# A nanobody on the surface of mycothiol acetyltransferase

The surface this nanobody covers on mycothiol acetyltransferase, from Rhodobacterales, is built around a helix that mixes hydrophobic side chains with polar and acidic ones. Beside it lie strands bearing lysines, an arginine and a tryptophan. The structures described here, and the effect of each sequence change, were computed rather than measured.

Target sequence: MREIDEVTLRQFEARDLDWLVEAHAELYARTEGFDDSFAVLVSAILTDFVDHNDAIWERGWVAERNGWRLGSIFCVKSKDPLQAKLRLFLVQPEAQGLGLGRRLLETCMGFARDRGYAGMQLWTHESHAAACALYAAYGFELTDARPVRNFGVDLVEQTWKISF

Starting nanobody: EVQLQASGGGLVQAGGSLRLSCAASGSLSSLHVLAWYRQSPGKERELVAKSNSVSTTYADSVKGRFTISNDAAKNTVDLQMNSLKPEDTAVYYCNAVQVDRYDGPYTGDWVWGQGTQVTVSS

A model of the two together, with the target as the first chain:
């Protein structure tokens, strides 16, 4: 039995908010040098989701194994009602290499297809090489890249899109 | 446009208490997160506490001693600081962020208040 077969994906709930904020903040501080403003921004994004999400069109997932939360991914609406946004995609370091990223991405894309979205878009940073490789493997195309300074660091922000 | 103003700083002896207030020019309910930061001389600014509609969280260095509360009558979010230590000496800042759910990846309307000095003497 593979370790990934013990992982369950469930819907994100408000009780996960603090964990997910801290998981993002700790990972990005360690790997990218982000300052504490990232935690505040992620908290705001998740608070908006908790308060205003449309359960028909939007869903967040948390991956768990033996009571440990290992990752997340969100499908949310964009300004264009036919375009979904992928957000807050995270795989904890201890869960990397187990195919969890692929499973989360497939779940999110499957939800978007089942709801009838015509496509999906996301934003990431060039430095997230493993995620970028995964997006390309699933048919996303890089459509924009621009230098930005956020969270106390210089970054290259990328936009990726897919049509279904 | 929302504006923030931090106040309530001052000089206090170790073990004492202070209450800081972050006053908003607009409704606090339109803000997704309000946060308190501090900066000591020669150090980087650090997040002390943040509050949203779900919970409040605190830095390990202040947990159990500092508490965020909302004062709807004054339209403020306050930081109650108890059991103060000399290492809590810093300029304290509040900020807030509101996000538009349709904005791009790392956007939000950030609002910063001016700082208030807290000095804790031995």
């Amino acid at each position: 039995m593979r370790e990934i077969d013990e992982v369950t994906l469930r819907q994100f709930e408000a009780r996960d908010l603090d964990w997910l904020v801290e998981a993002h903040a700790e990972l990005y501080a360690r790997t990218e040098g982000f300052d504490d403003s990232f935690a505040v921004l992620v908290s705001a994004i998740l608070t908006d989701f908790v308060d205003h999400n449309d359960a028909i069109w939007e869903r967040g997932w948390v991956a768990e194994r033996n009571g440990w939360r290992l990752g997340s991914i969100f499908c949310v609406k964009s300004k264009d009602p036919l375009q979904a946004k992928l957000r807050l995609f995270l795989v904890q370091p201890e869960a990397q290499g187990l195919g969890l990223g692929r499973r989360l991405l497939e779940t999110c894309m499957g939800f978007a297809r089942d709801r009838g979205y015509a496509g999906m878009q996301l934003w990431t940073h060039e430095s997230h090489a493993a995620a970028c490789a995964l997006y390309a493997a699933y048919g996303f195309e890089l459509t924009d890249a621009r230098p930005v300074r956020n969270f106390g660091v210089d970054l290259v922000e990328q936009t990726w899109k897919i049509s279904f | 446009e929302v504006q923030l103003q931090a106040s309530g700083g001052g000089l206090v002896q170790a073990g004492g208490s202070l209450r800081l207030s972050c006053a908003a020019s607009g409704s606090l309910s339109s803000l997704h997160v309000l946060a308190w930061y501090r900066q000591s001389p020669g150090k980087e600014r650090e997040l002390v506490a943040k509050s949203n509609s779900v919970s409040t969280t605190y830095a390990d260095s202040v947990k159990g001693r500092f508490t965020i509360s909302n004062d709807a009558a004054k339209n403020t979010v306050d930081l109650q600081m108890n059991s103060l230590k000399p290492e809590d000496t810093a300029v304290y800042y509040c900020n807030a962020v509101q996000v538009d759910r349709y904005d791009g990846p790392y956007t939000g309307d950030w609002v910063w208040g001016q700082g208030t000095q807290v000095t804790v003497s031995s």

Residues are numbered sequentially along each chain, not by an antibody scheme. In the starting model, the binder's CDR1 and CDR2 met the target helix between Val40 and Asp51, while CDR3 reached from the helix across to the strands. Each variant was made from the running best and compared with it.

## CDR1 and CDR3 along the helix

Applied to the starting binder, His32Thr with Gly104Met was predicted to be neutral for binding. In CDR1, threonine kept the histidine's contacts with the target's Ala44 and Thr47 but gave up its hydrogen bond to Asp48, which suggests that bond was dispensable. In CDR3, methionine only grazed the target, as glycine had. Neither mutation was kept.

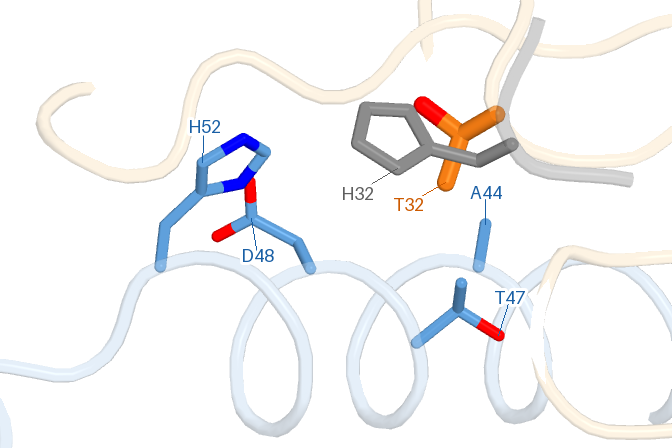
His32Thr beside the target's Ala44, Thr47 and Asp48, with the old side chain in gray, the new one in orange and target residues in blue. Only one of the repeated predictions is pictured each time, with dashes for its possible hydrogen bonds; the text follows the consensus of the predictions, so the two can differ.

The Arg101Asp and Tyr102Leu variant was judged far worse in predicted binding, and the model could no longer place it reliably. The binder's Arg101 had formed salt bridges with the target's Asp48 and Glu58, while Tyr102 lay against Lys77, Ser78 and Lys79. An aspartate facing those carboxylates would probably be repelled, though losing the aromatic ring may also have mattered.

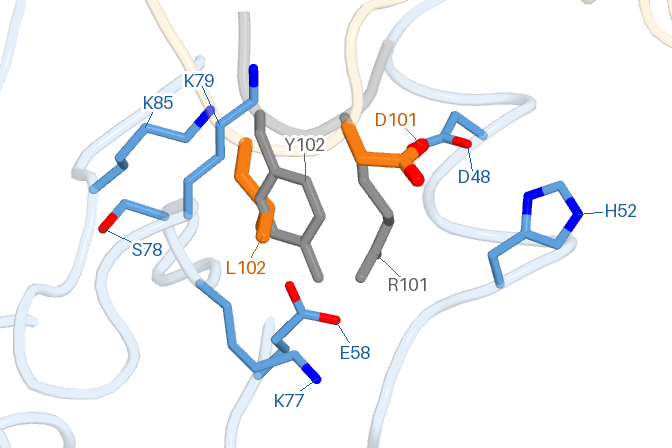
Arg101Asp and Tyr102Leu with the target's Asp48, Glu58, Lys77, Ser78 and Lys79.

For modelled binding, the CDR3 pair Val99Ile and Thr107Gly was detrimental. Isoleucine touched the same target residues as valine (Ala44, Ile45 and Asp48), and position 107 stayed peripheral. Elsewhere, some contacts formed, but the binder lost hydrogen bonds from Asn52 to the target's Thr47 and from Asp103 to Lys85. Extra bulk or a looser loop could have shifted the fit.

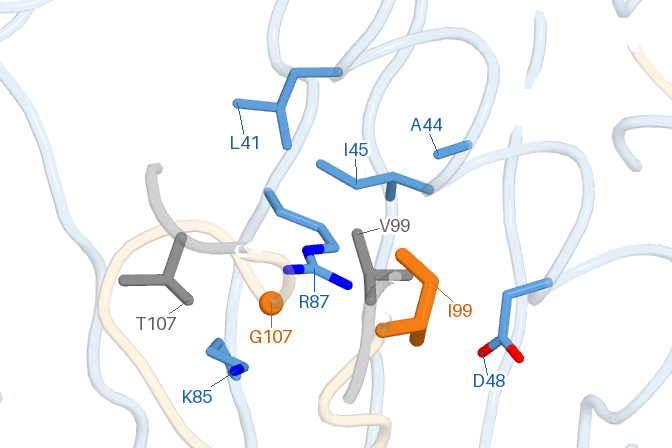
Val99Ile and Thr107Gly near the target's Leu41, Ala44, Ile45, Asp48 and Arg87.

Following Val33Thr and Thr107Gln, the binder was predicted to bind about as strongly as before. Threonine is close to valine in shape, and it held the same CDR1 seat against the target's Val40, Ser43 and Ala44, adding hydrogen bonds to Ser43 and the Ala44 backbone. These brought no evident net benefit, and Gln107 made only glancing contact. The starting design remained the running best.

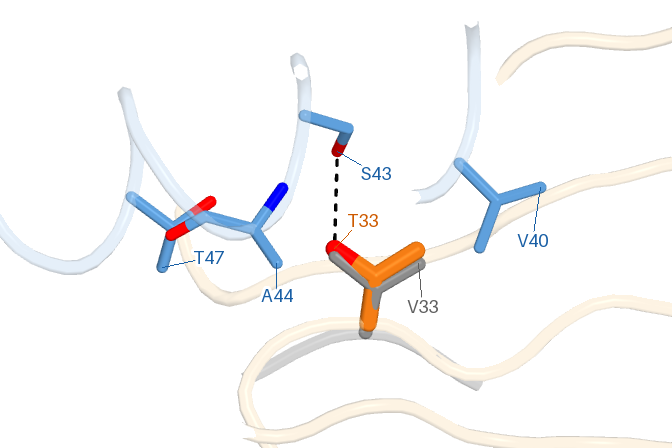
Val33Thr against the target's Val40, Ser43 and Ala44.

Val33Phe with Asp103Thr was expected to lower affinity. Phenylalanine found no stable contact where valine had nestled against the helix, and the binder's framework residue Leu47 lost its hold on the target's Asp36 and Val40. In CDR3, Thr103 lacked the aspartate's backbone hydrogen bond to the target's Lys85, although the binder's Gly104 picked one up. The ring was plausibly too large for the seat.

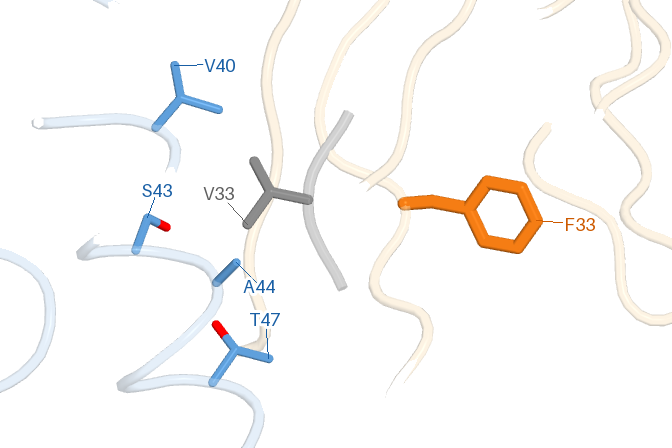
Val33Phe with the target's Val40, Ser43, Ala44 and Thr47.

At the same positions, Val33Tyr with Asp103Phe was predicted to be severely detrimental. No dependable pose emerged, so there were no new contacts to read. The result was consistent with a shortage of room at binder position 33, but the second aromatic ring could have contributed too.

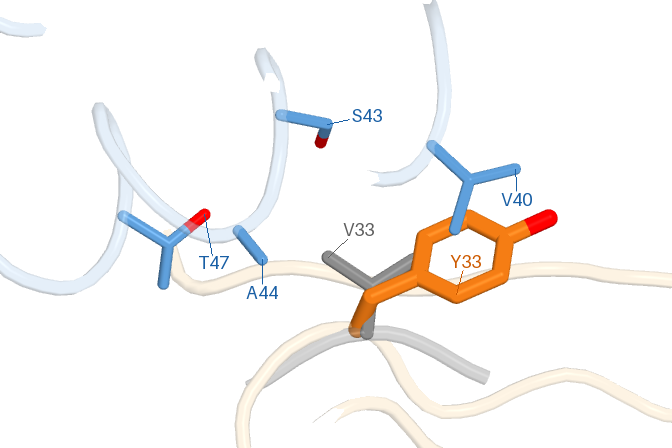
Val33Tyr with the target's Val40, Ser43, Ala44 and Thr47.

## CDR3 between the helix and the strands

The Pro105Gly and Tyr106Trp variant was judged better in predicted binding and became the running best. Tyrosine had only brushed the target, whereas tryptophan settled against its Phe38, Leu41, Ile45, Leu88 and Phe151 and hydrogen-bonded to the backbone of Trp123. Such a pocket suits an indole, with its broad hydrophobic face and a hydrogen-bond donor on its edge.

Glycine gave up the proline's packing on the target's Trp123 and Glu157 and made a backbone hydrogen bond to Arg87. Its flexibility may have helped the tryptophan into place, but neither mutation was tested alone.

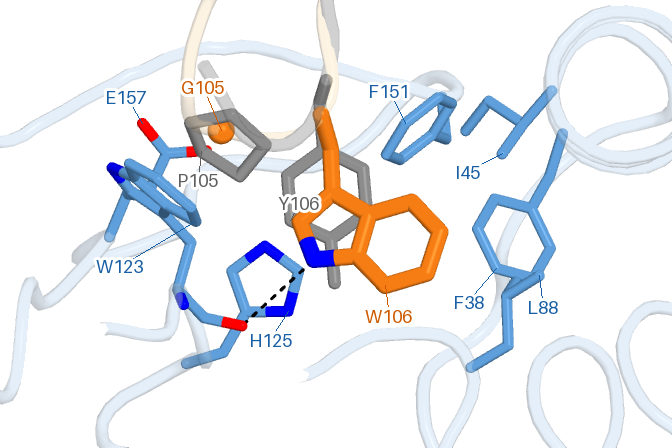
Tyr106Trp and Pro105Gly among the target's Phe38, Ile45, Leu88, Trp123 and Phe151.

For computed binding, Gly105Asn with Gly108Ser was strongly detrimental. Asparagine rested on the target's Trp123 in place of the backbone bond to Arg87, and the binder's Val99 lost touch with the target's Asp48. Ser108, like the glycine, hardly reached the target's Leu41. Either glycine may have permitted a loop shape that a side chain disfavors.

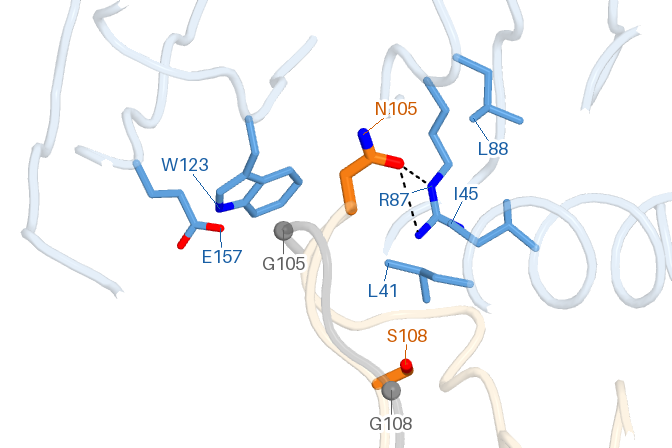
Gly105Asn and Gly108Ser near the target's Leu41, Arg87 and Trp123.

Following Gly105Tyr and Gly108Thr, the binder was predicted to bind far more weakly. Again the side chain at 105 leaned on the target's Trp123 and the Arg87 bond disappeared, while Thr108 made no lasting contact. The binder's Trp106 also slipped away from the target's Leu88, hinting at a poorer fit in the pocket.

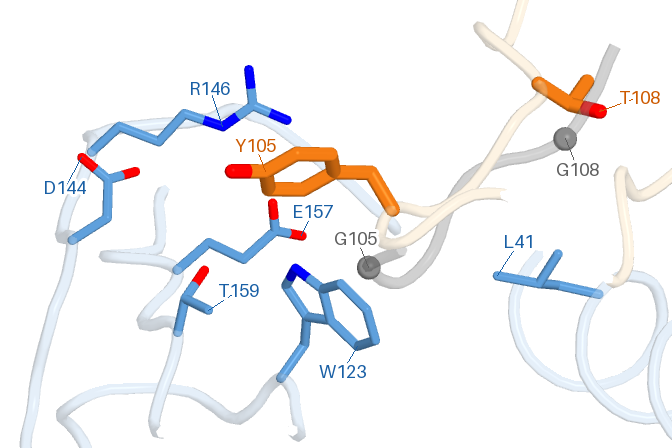
Gly105Tyr and Gly108Thr near the target's Leu41, Trp123 and Glu157.

## The loops around the target's Thr47 and Trp123

Asn52Thr with Gly104Pro was expected to raise affinity, and both were carried forward. In CDR2, threonine kept the packing on the target's Thr47 but dropped the asparagine's hydrogen bonds to Ser43 and Thr47, while the binder's Lys50 gained one to Ser43. In CDR3, proline lay against the target's Trp123, which glycine had only skimmed. Proline stacks well on aromatic rings and restricts the backbone, so it may have steadied the loop, although its share of the gain was unknown.

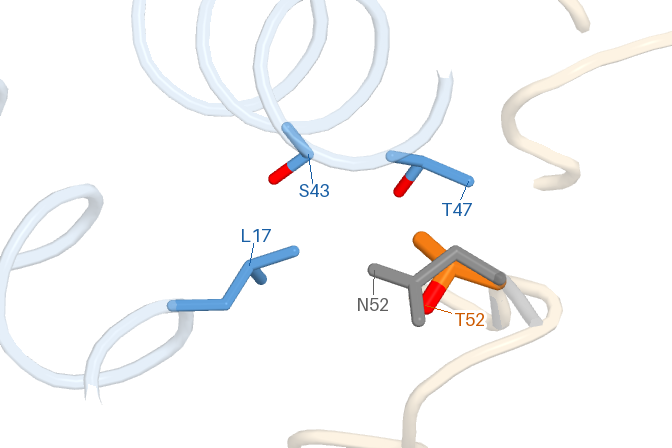
Asn52Thr beside the target's Ser43 and Thr47.

Added to this design, the CDR1 pair Leu31Phe and His32Asn was predicted to be beneficial and gave a new running best. Asparagine touched the target's Ala44 and Thr47, where histidine had touched Ala44 and hydrogen-bonded to Asp48. Neither leucine nor phenylalanine at 31 held a steady contact with the target. The contacts did not explain the gain.

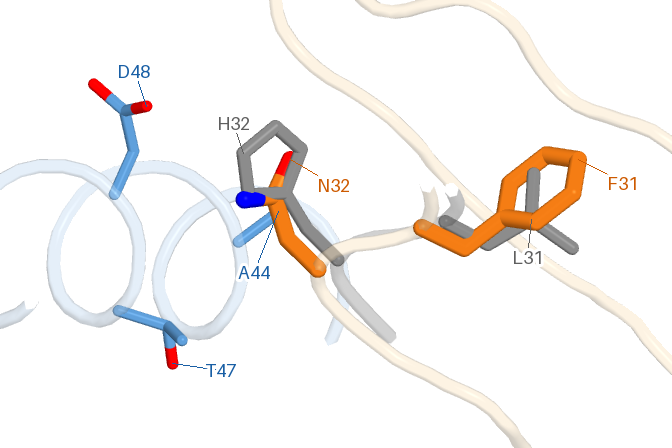
His32Asn and Leu31Phe near the target's Ala44, Thr47 and Asp48.

## The acidic patches and the strand surface

The Ser55Lys and Arg101Tyr variant was judged far worse in modelled binding. In CDR2, lysine turned the serine's hydrogen bond with the target's Asp18 into a salt bridge. Tyr101 still touched the target's Asp48 and hydrogen-bonded to Glu58, but it could not replace the arginine's salt bridges. Together with the earlier aspartate variant, this suggested that the acidic patch favors a positive charge, though both variants carried a second mutation.

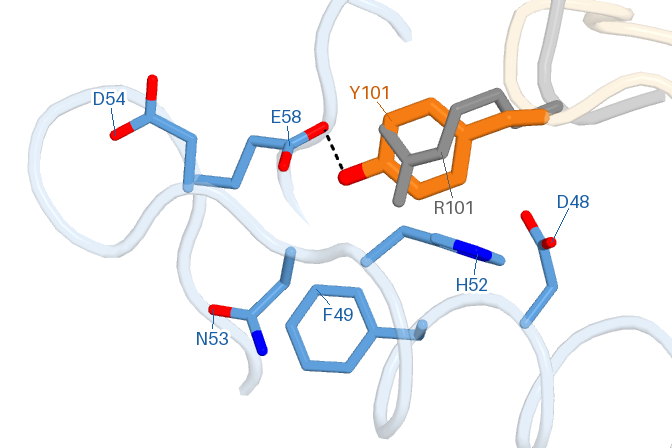
Arg101Tyr facing the target's Asp48, His52 and Glu58.

For predicted binding, Asn32Pro with Pro104Ile was detrimental. Pro32 kept the contacts with the target's Ala44 and Thr47, and Ile104 spread beyond Trp123 to Lys85, Gln121 and Leu122. The binder's Leu47 lost its packing on the target's Asp36. Broader contact at 104 thus came with a worse result, perhaps because removing one proline and adding another changed the shapes the loops preferred.

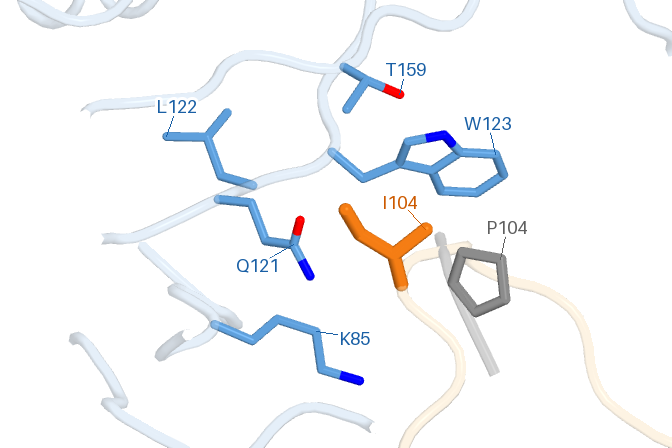
Pro104Ile against the target's Lys85, Gln121, Leu122 and Trp123.

Following Val97Tyr and Gly105Trp in CDR3, the binder was predicted to bind more weakly. Tyrosine extended the valine's contact with the target's Val40 to Leu41 and Ala44, and tryptophan reached Trp123, Asp144 and Arg146. The backbone bond to the target's Arg87 vanished, however, as with every replacement of Gly105, and the binder's Arg101 came off the target's His52. The added packing apparently did not compensate.

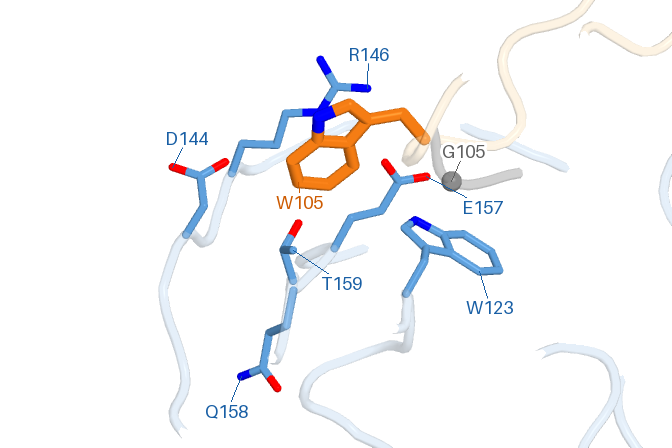
Gly105Trp near the target's Trp123, Asp144 and Arg146.

## The helix face around the target's Ser43

Val33Asp with Gly108Pro was expected to lower affinity sharply. Aspartate hydrogen-bonded to the target's Ser43 and Thr47 but abandoned Val40 and Ala44, and the binder's Leu47 again let go of the helix. Pro108 made closer contact with the target's Leu41 than glycine had. Burying a charge in the valine's seat was probably costly, and proline may also have strained CDR3.

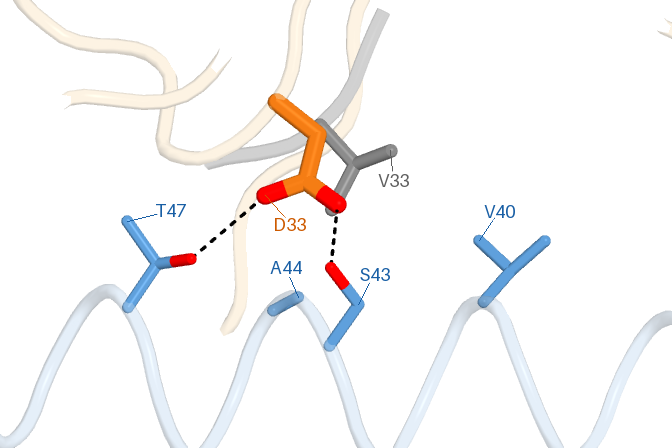
Val33Asp with the target's Val40, Ser43, Ala44 and Thr47.

Applied to the running best, the CDR2 pair Thr52Gln and Ser53His was predicted to be strongly detrimental. Glutamine hydrogen-bonded to the target's Ser43 and Thr47, while histidine leaned on Thr47 and lost the serine's bond to Asp51. The binder's Asn32 came away from the helix, and its framework gained contacts with the target's Asp35, Asp36 and Ser37. The larger side chains seemed to have tilted the nanobody.

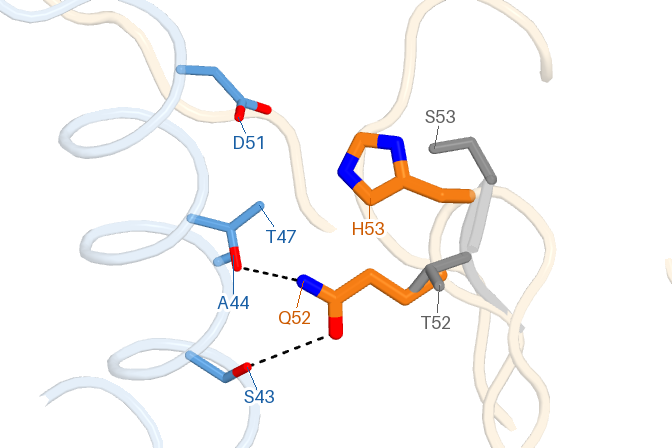
Thr52Gln and Ser53His near the target's Ser43, Thr47 and Asp51, with the old binder laid onto the new pose.

## What this target wants

The best design overall carried Leu31Phe, His32Asn, Asn52Thr, Gly104Pro, Pro105Gly and Tyr106Trp. It was predicted to bind far better than the starting nanobody, with a confidently modelled interface.

Final nanobody: EVQLQASGGGLVQAGGSLRLSCAASGSLSSFNVLAWYRQSPGKERELVAKSTSVSTTYADSVKGRFTISNDAAKNTVDLQMNSLKPEDTAVYYCNAVQVDRYDPGWTGDWVWGQGTQVTVSS

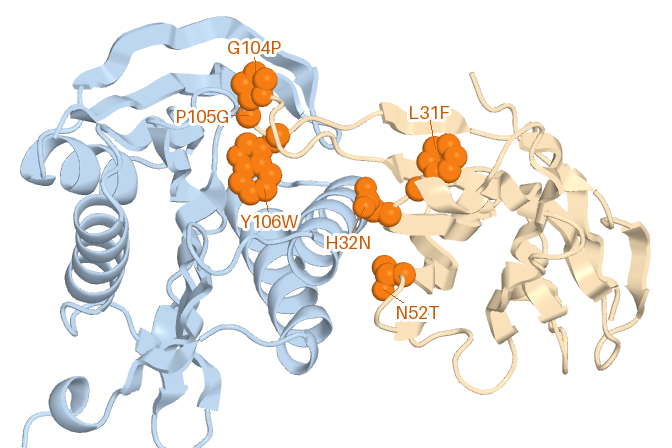
The whole final complex, with the target in pale blue, the binder in pale orange and the side chains that differ from the start as orange spheres.

Mutations always came in pairs, so preferences at single positions are inferences. In the binder's CDR3, the predictions favor tryptophan at 106 for the hydrophobic pocket around the target's Phe38, Leu41, Ile45 and Leu88. Leading into it, they favor proline at 104 against the target's Trp123 and glycine at 105, whose backbone bonds to Arg87. They also favor arginine at 101, facing the target's Asp48 and Glu58.

Along the helix, the predictions favor compact binder side chains: asparagine at 32, valine or threonine at 33, threonine at 52, serine at 53 and valine at 99. The binder's Leu47, Lys50 and Trp110 complete that face, and Ser55 reaches the target's Asp18.

The changes to avoid, by these predictions, are an aromatic ring or negative charge at binder position 33, loss of the positive charge at 101, longer side chains at 52 and 53, and replacement of the glycines at 105 and 108. Added contacts were not enough when they came at the expense of existing ones.